# Reading a nanobody's interface with thioredoxin

The starting design is a nanobody whose CDR3 loop lies across the active-site face of a bacterial thioredoxin from the Terrabacteria group.

Target: MLKAYEGQDFNEVIGQDRFVLVDFFATWCGPCKMLMPQLEALSEEQKDVPMVKVDIDNYRALAKETYGITSVPTLVLFKDGVEVGRQSGFAPKENVWKWIQSFK

Starting binder: QVQLVESGGRLVQTGGSLRLSCAASGDTSSIGNMGWFRQAPGKEREFVAAIDWSTDKTYYADSVAGRFTISRDNAKNTVALQMNSLKPEDTAIYYCAALLDRYFAIDWDYWGQGTQVTVSS

Predicted starting complex, target first:
Amino acid sequence: MLKAYEGQDFNEVIGQDRFVLVDFFATWCGPCKMLMPQLEALSEEQKDVPMVKVDIDNYRALAKETYGITSVPTLVLFKDGVEVGRQSGFAPKENVWKWIQSFK
Amino acid sequence: QVQLVESGGRLVQTGGSLRLSCAASGDTSSIGNMGWFRQAPGKEREFVAAIDWSTDKTYYADSVAGRFTISRDNAKNTVALQMNSLKPEDTAIYYCAALLDRYFAIDWDYWGQGTQVTVSS
């Protein structure tokens, strides 16, 4: 399930499992809308990696100041609560999964 | 360089309607998106609506979906925001903005000066 971030303690969100994927997005972003069904599907296929989406217009300081997000969509992968990689732009779920697996 | 000028902000009653307009001038050939943001007193600026300049696809914040409509007039380089069923929480300064980069940078490139919309209860 791709869960929307709602303002909880973000350190608890990214530390909830060994790997957590975060999708920084905006509602005005066409490639973000294309990516969402890919991540919904991936999150149902691979339940060992929690997936969370963050609206950069609702959580601007978190996105821009804390994580240096400059464009959308940007996927950030956390391992044991620590960022290990990020990528921007649309990718199909198979490519996202291959990317995630490269950190295992 | 792009200049954006908003117009149409005024006082309206709850349930009323208002149409905002934004005229773009200068080097508009690089515009990828045009949109509207708003800022209420004491709050951060928030997204309202956007239109993709090449495809005419439209996007709306959840808070305004079904009530607001963004549209464009290609001949005039003008984007409009039709606001219906207005609520007091729609009270804000409304800013027109343009995004040149199709890379979807989170900081939009050009901004108007804003137009005040006040919705009375």

Numbering runs sequentially along each chain, not by an antibody scheme. The binder's F47 (framework), Y59 (CDR2), and L99, F104 and W108 (CDR3) surround target W28. Binder F104 and I106 hydrogen-bond to the backbone of target V72 and T70, respectively, while binder D107 forms salt bridges with target R60 and K64.

All structures and effects here come from comparing computed predictions, not from measurement. Each trial mutates the baseline, the best binder so far.

## Trial 1

Problem: Is L99P+F104Y a weaker or stronger partner for the target?

Solution: Much weaker, the prediction says, with no reliable pose. Both residues previously touch target W28, and F104 also meets target C29, P31 and V72. Proline may distort CDR3, but this trial cannot separate the two mutations.

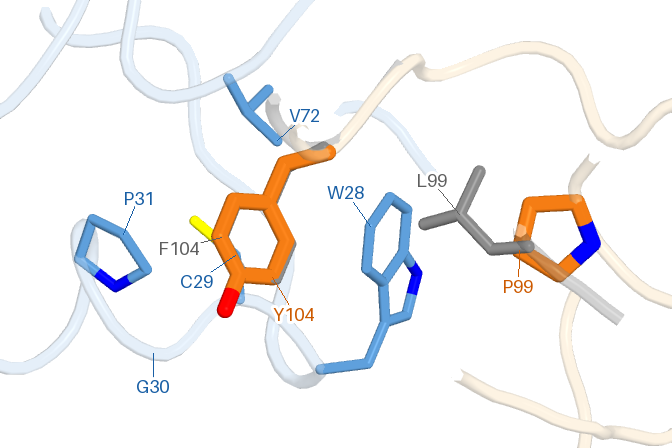
L99P+F104Y near target W28, P31 and V72, with old side chains gray, new ones orange and target residues blue. Here and below, any dashes link polar atoms that lie close in one sampled model; some don't hold up in repeat predictions, and the text doesn't count them.

## Trial 2

Problem: Could you say whether A105L+I106Y is favourable for binding?

Solution: No, it is predicted to be very unfavourable, and the pose becomes uncertain. In the baseline, A105 grazes the target and I106 nestles among target I56, K64 and I69 through V72. Two larger side chains may overcrowd this spot.

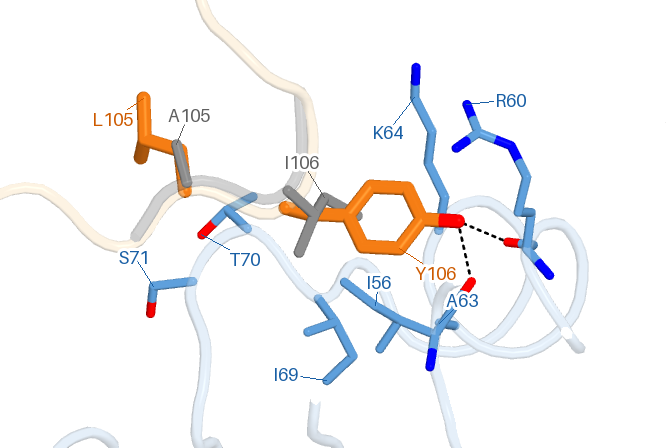
A105L+I106Y near target I56, K64 and I69.

## Trial 3

Problem: True or false: Y59K+L99E binds less tightly than the baseline.

Solution: True; predicted binding falls sharply, with no dependable pose. Two neighbours of target W28 become charged, which may suit its ring poorly, and K59 could repel target K33.

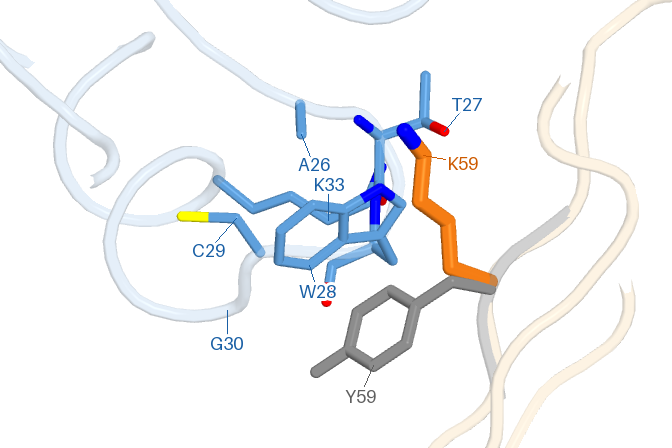
Y59K laid onto the earlier design's pose, near target T27, W28 and K33.

## Trial 4

Problem: After Y59F+F104I, how well does the nanobody bind?

Solution: Probably far less well, as the model cannot place it confidently. Position 59 loses only a hydroxyl, while 104 loses the flat ring lying against target W28 and P31. Either could matter.

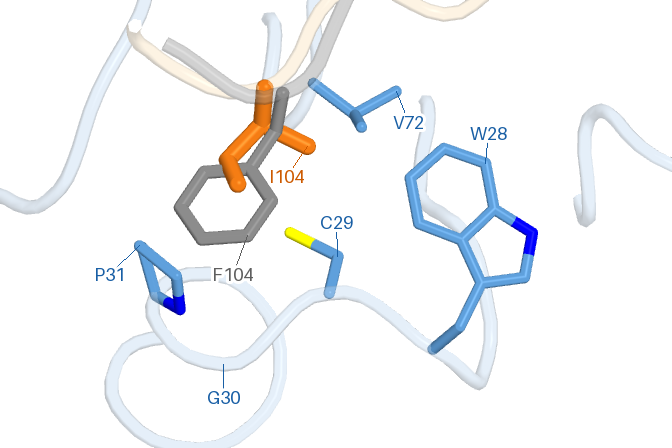
F104I near target W28, C29, P31 and V72.

## Trial 5

Problem: Does F104Y alone make a weaker or stronger partner?

Solution: Stronger, by prediction, and it becomes the baseline. Tyrosine keeps the ring's contacts and the backbone bond to target V72, so no new contact explains the gain. The result points to L99P as the trouble in trial 1.

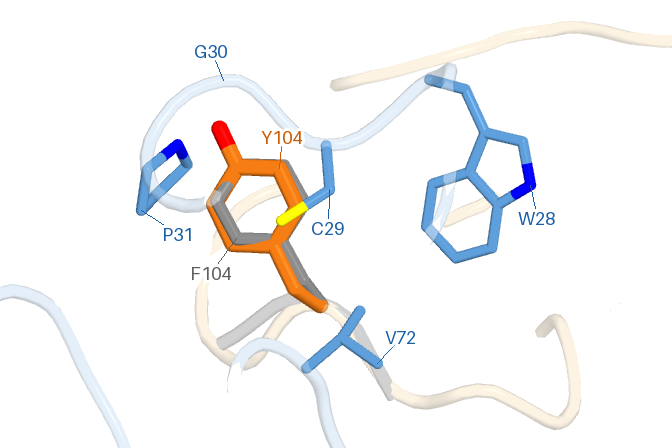
F104Y near target W28, C29, P31 and V72.

## Trial 6

Problem: Is A105M+D107Y a favourable change?

Solution: No, computed binding is far worse, and no clear pose emerges. Tyrosine cannot replace the charge that pairs D107 with target R60 and K64, and methionine may crowd target T70 and S71.

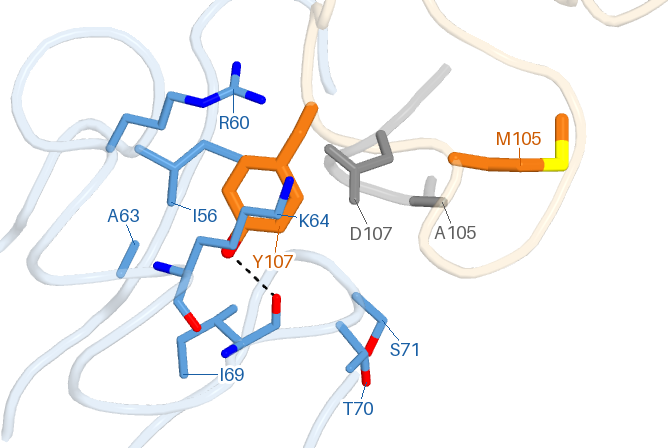
A105M+D107Y near target R60, K64, T70 and S71.

## Trial 7

Problem: True or false: L99R+I106P loosens the baseline's grip.

Solution: True, and greatly, in the prediction. R99 still touches target W28, but P106 loses target K64 and I69 and both hydrogen bonds; proline has no backbone NH to donate. Binder Y104 also leaves target W28, while binder F37 picks up target D57.

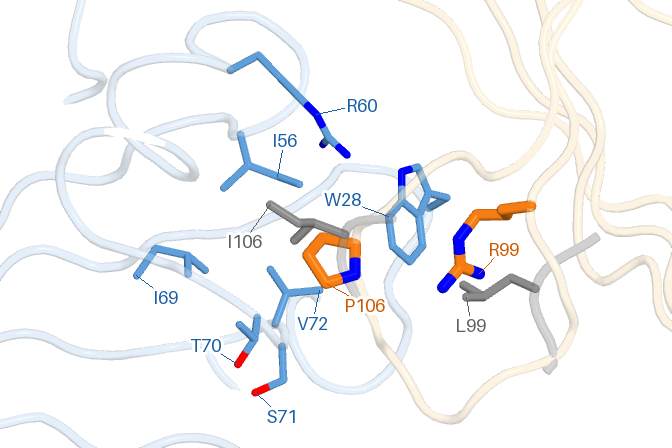
L99R+I106P near target W28, I56, R60 and T70.

## Trial 8

Problem: How does binding fare after N33L+Y103N?

Solution: Probably better than before, and both mutations are kept. In CDR1, L33 rests against target W28, which asparagine only brushed, so added hydrophobic contact is a plausible cause. Position 103 stays marginal, and binder Y59 loses target T27.

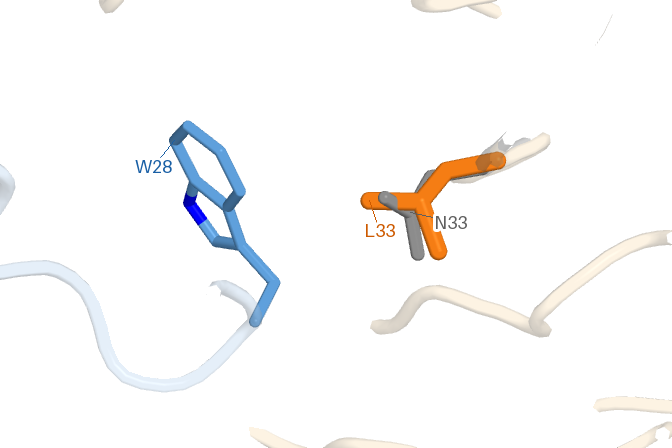
N33L beside target W28.

## Trial 9

Problem: Is the Y59D variant a weaker or stronger partner?

Solution: Apparently neither in the model, so Y59 stays. Aspartate touches target T27 and W28 and turns the contact with target K33 into a salt bridge, perhaps offsetting the lost ring.

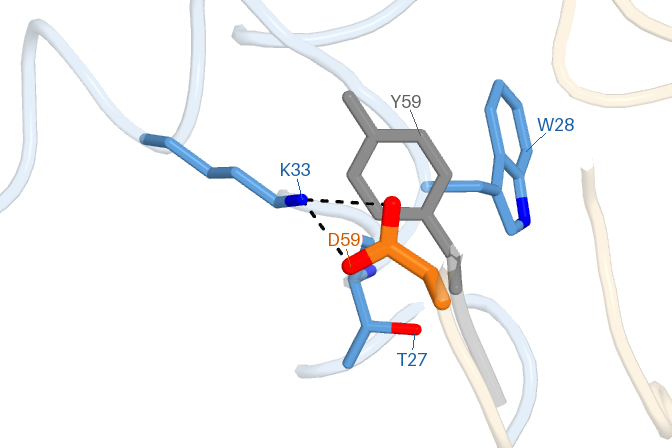
Y59D near target T27, W28 and K33.

## Trial 10

Problem: Would you call A105L+I106F+D107S favourable?

Solution: No, predicted binding is far poorer, with the pose unresolved. The mutations add bulk beside target I69 through S71 and remove the charge facing target R60 and K64. Their shares of the damage are unknown.

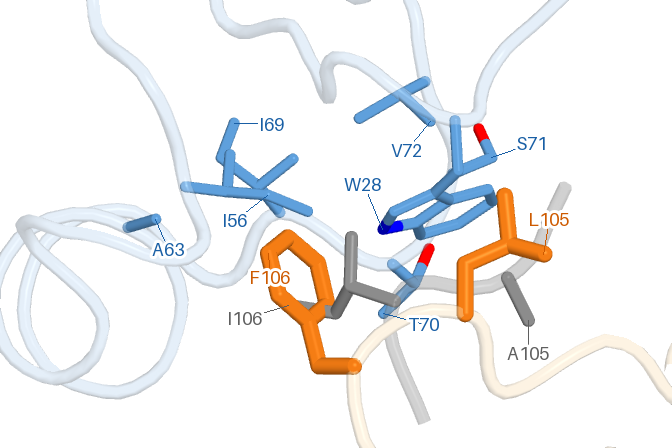
A105L+I106F near target I56, I69, T70 and S71.

## Trial 11

Problem: True or false: D56G+A105S binds less tightly than the baseline.

Solution: False; it is predicted to bind more tightly and is carried forward. Position 56 in CDR2 has no lasting target contact, and S105 grazes the target as alanine did. Binder Y59 regains target T27, but the contacts otherwise explain little.

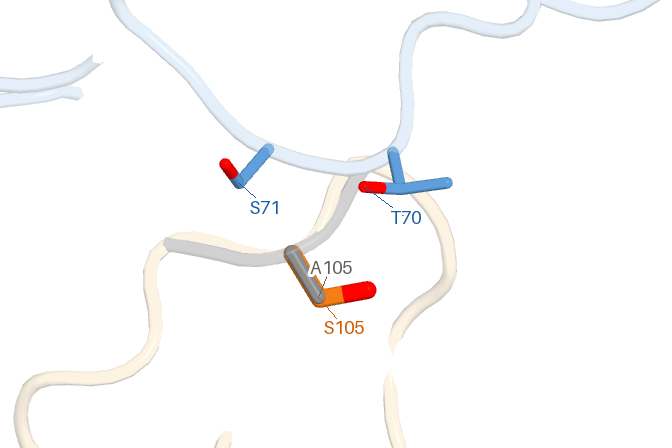
A105S beside target T70 and S71.

## Trial 12

Problem: After K57Q+W108Y, how good is binding?

Solution: Probably much worse. Position 57 in CDR2 stays clear of the target, while Y108 loses tryptophan's contact with target W28. Binder F47 also leaves W28, and binder D107 loses its bridge to target R60, which binder F37 now touches. The larger ring may brace this arrangement.

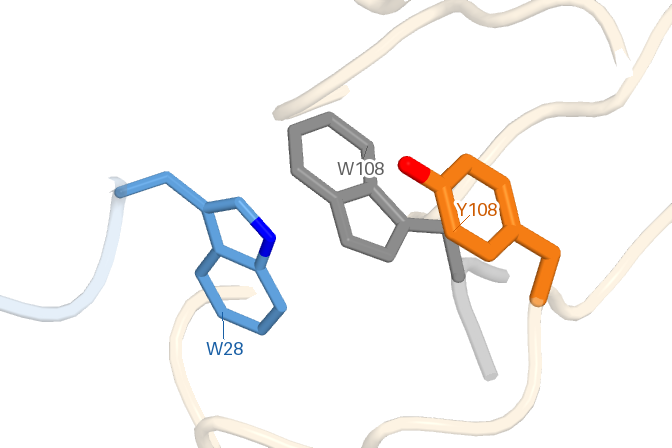
W108Y beside target W28.

## Trial 13

Problem: Does L33E+R102I weaken or strengthen the partnership?

Solution: It weakens it, according to the prediction. E33 only skims target W28, and position 102 in CDR3 has no stable contact either way. Losing leucine's hydrophobic packing is the likelier cause.

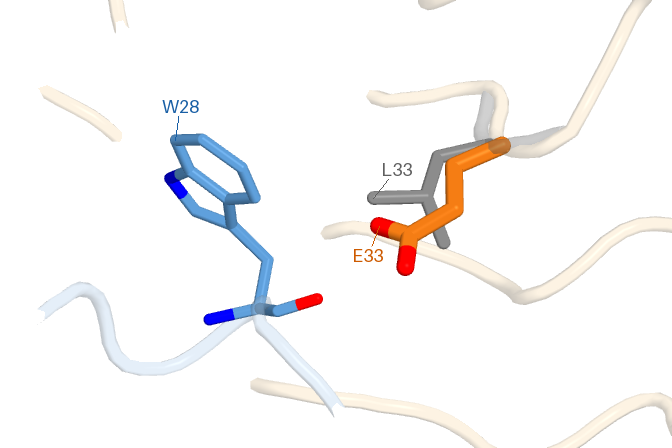
L33E beside target W28.

## Trial 14

Problem: Could you tell me whether Y104N+S105A favours binding?

Solution: No, it is predicted to be strongly unfavourable. N104 keeps target P31 and the backbone bond to target V72 but loses target W28 and C29, suggesting that the ring matters. A105 touches as lightly as serine. Binder I106 loses target I69, while binder E44 gains target A61.

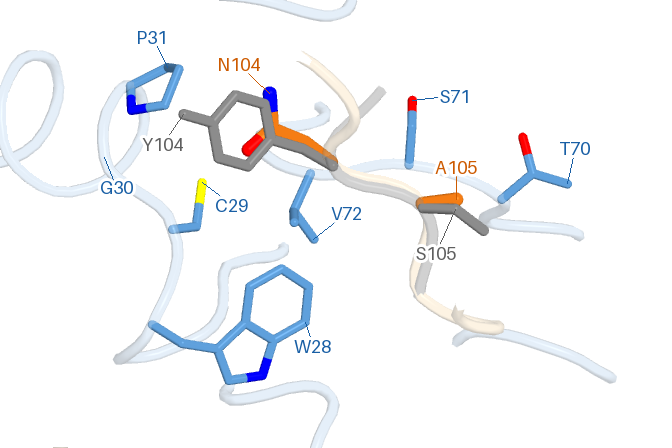
Y104N+S105A near target W28, P31, S71 and V72.

## Trial 15

Problem: True or false: G32F+L99N+R102P binds less tightly than the baseline.

Solution: False; modelled binding is tighter, and all three are kept. Positions 32 (CDR1) and 102 make no steady contact, and N99 touches target W28 less than leucine did. Binder F47 gains target T27. The loops may be better shaped, but the contacts leave the gain largely unexplained.

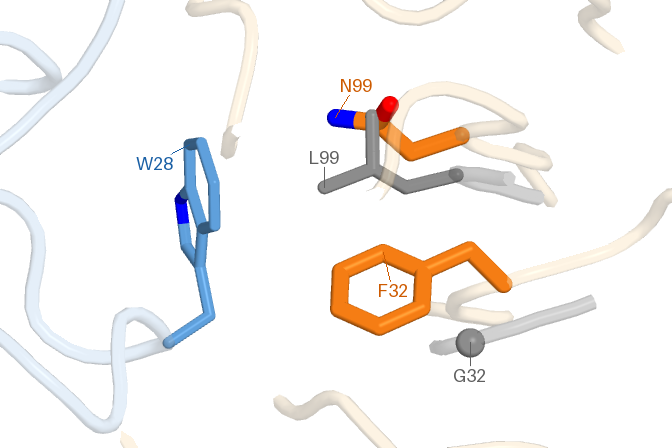
G32F+L99N near target W28.

## Trial 16

Problem: After L33F+I106F, how well does the nanobody hold on?

Solution: Probably far less well, with no trustworthy pose. Both sites stay hydrophobic, but rigid rings may not fit where leucine meets target W28 and isoleucine meets target I56 and I69.

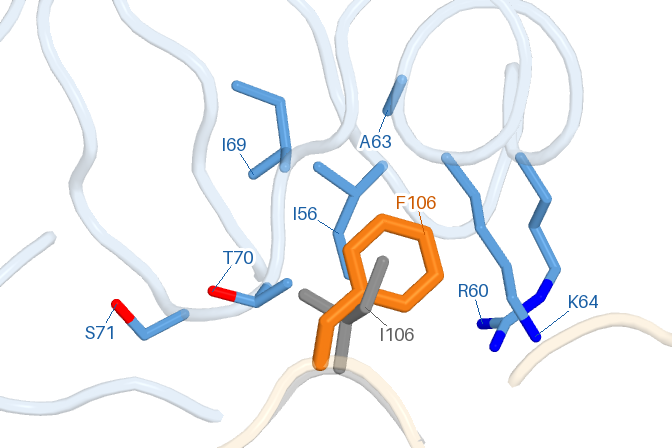
I106F near target I56, K64 and I69.

## Trial 17

Problem: Is S105F+W108Y a weaker or stronger partner?

Solution: Far weaker by computation, and its placement is uncertain. F105 adds bulk beside target T70 and S71, while Y108 shrinks a ring that rested on target W28, as in trial 12.

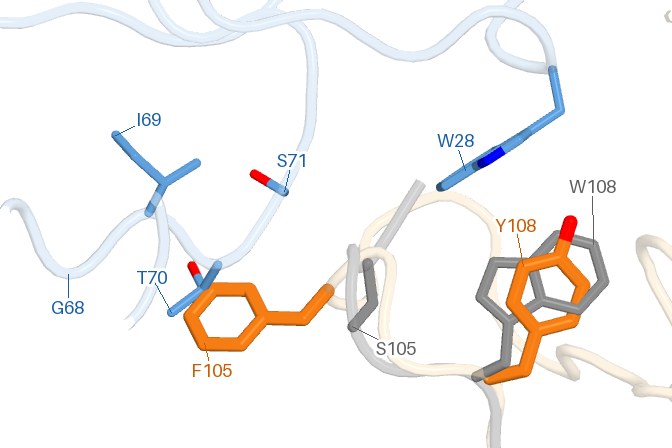
S105F+W108Y laid onto the earlier design's pose, near target W28, T70 and S71.

## Trial 18

Problem: Is Y59H+Y104K+I106L a change for the better?

Solution: No, it is predicted to be much worse, with no settled pose. Both tyrosines flanking target W28 are replaced, and the side chain against target I56 and I69 changes its branching. No single mutation can be blamed.

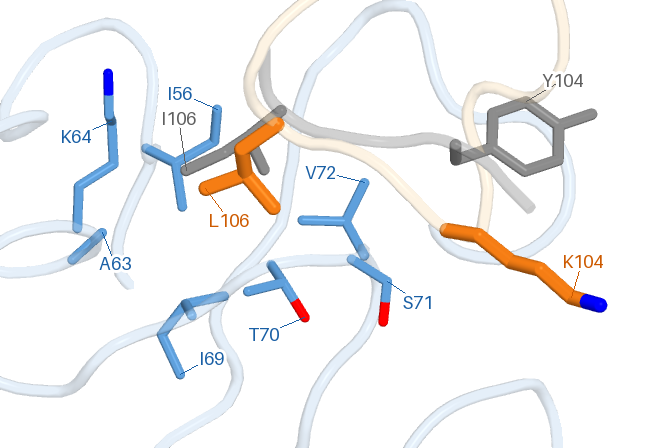
Y104K+I106L near target I56, I69 and V72.

## Trial 19

Problem: True or false: L33N+N99L binds less tightly than the baseline.

Solution: False; predicted binding is roughly equal, so the baseline stands. Contact with target W28 fades at position 33 and returns at 99, suggesting that a leucine at either site can serve.

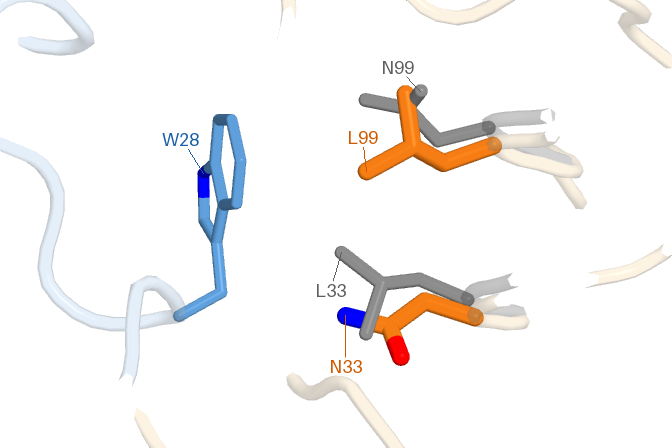
L33N+N99L beside target W28.

## What the target wants

The best design comes from trial 15 and carries G32F+N33L+D56G+L99N+R102P+Y103N+F104Y+A105S. Its interface is confidently modelled, and its predicted binding is far better than at the start.

Final binder: QVQLVESGGRLVQTGGSLRLSCAASGDTSSIFLMGWFRQAPGKEREFVAAIDWSTGKTYYADSVAGRFTISRDNAKNTVALQMNSLKPEDTAIYYCAANLDPNYSIDWDYWGQGTQVTVSS

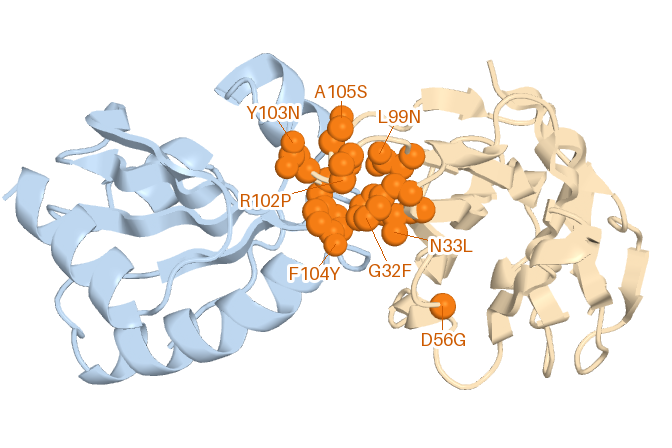
The final complex, with the target pale blue, the binder pale orange and side chains that differ from the start as orange spheres.

The predictions favour enclosing target W28 with binder F47, W108, a leucine at 33 or 99, and an aromatic ring at 104, where tyrosine beats phenylalanine. Position 59 accepts tyrosine or an aspartate that pairs with target K33.

They also favour keeping CDR3's backbone bonds to target T70 and V72, a small residue at 105, isoleucine at 106, and aspartate at 107 facing target R60 and K64. Binder R45 lies near target R60, a possible repulsion that remains untested.

The changes to avoid appear to be proline at 99 or 106, bulk at 105 or 106, a smaller ring at 108, and loss of the ring at 104 or the charge at 107. These come from combined mutations, so their individual costs remain inferences.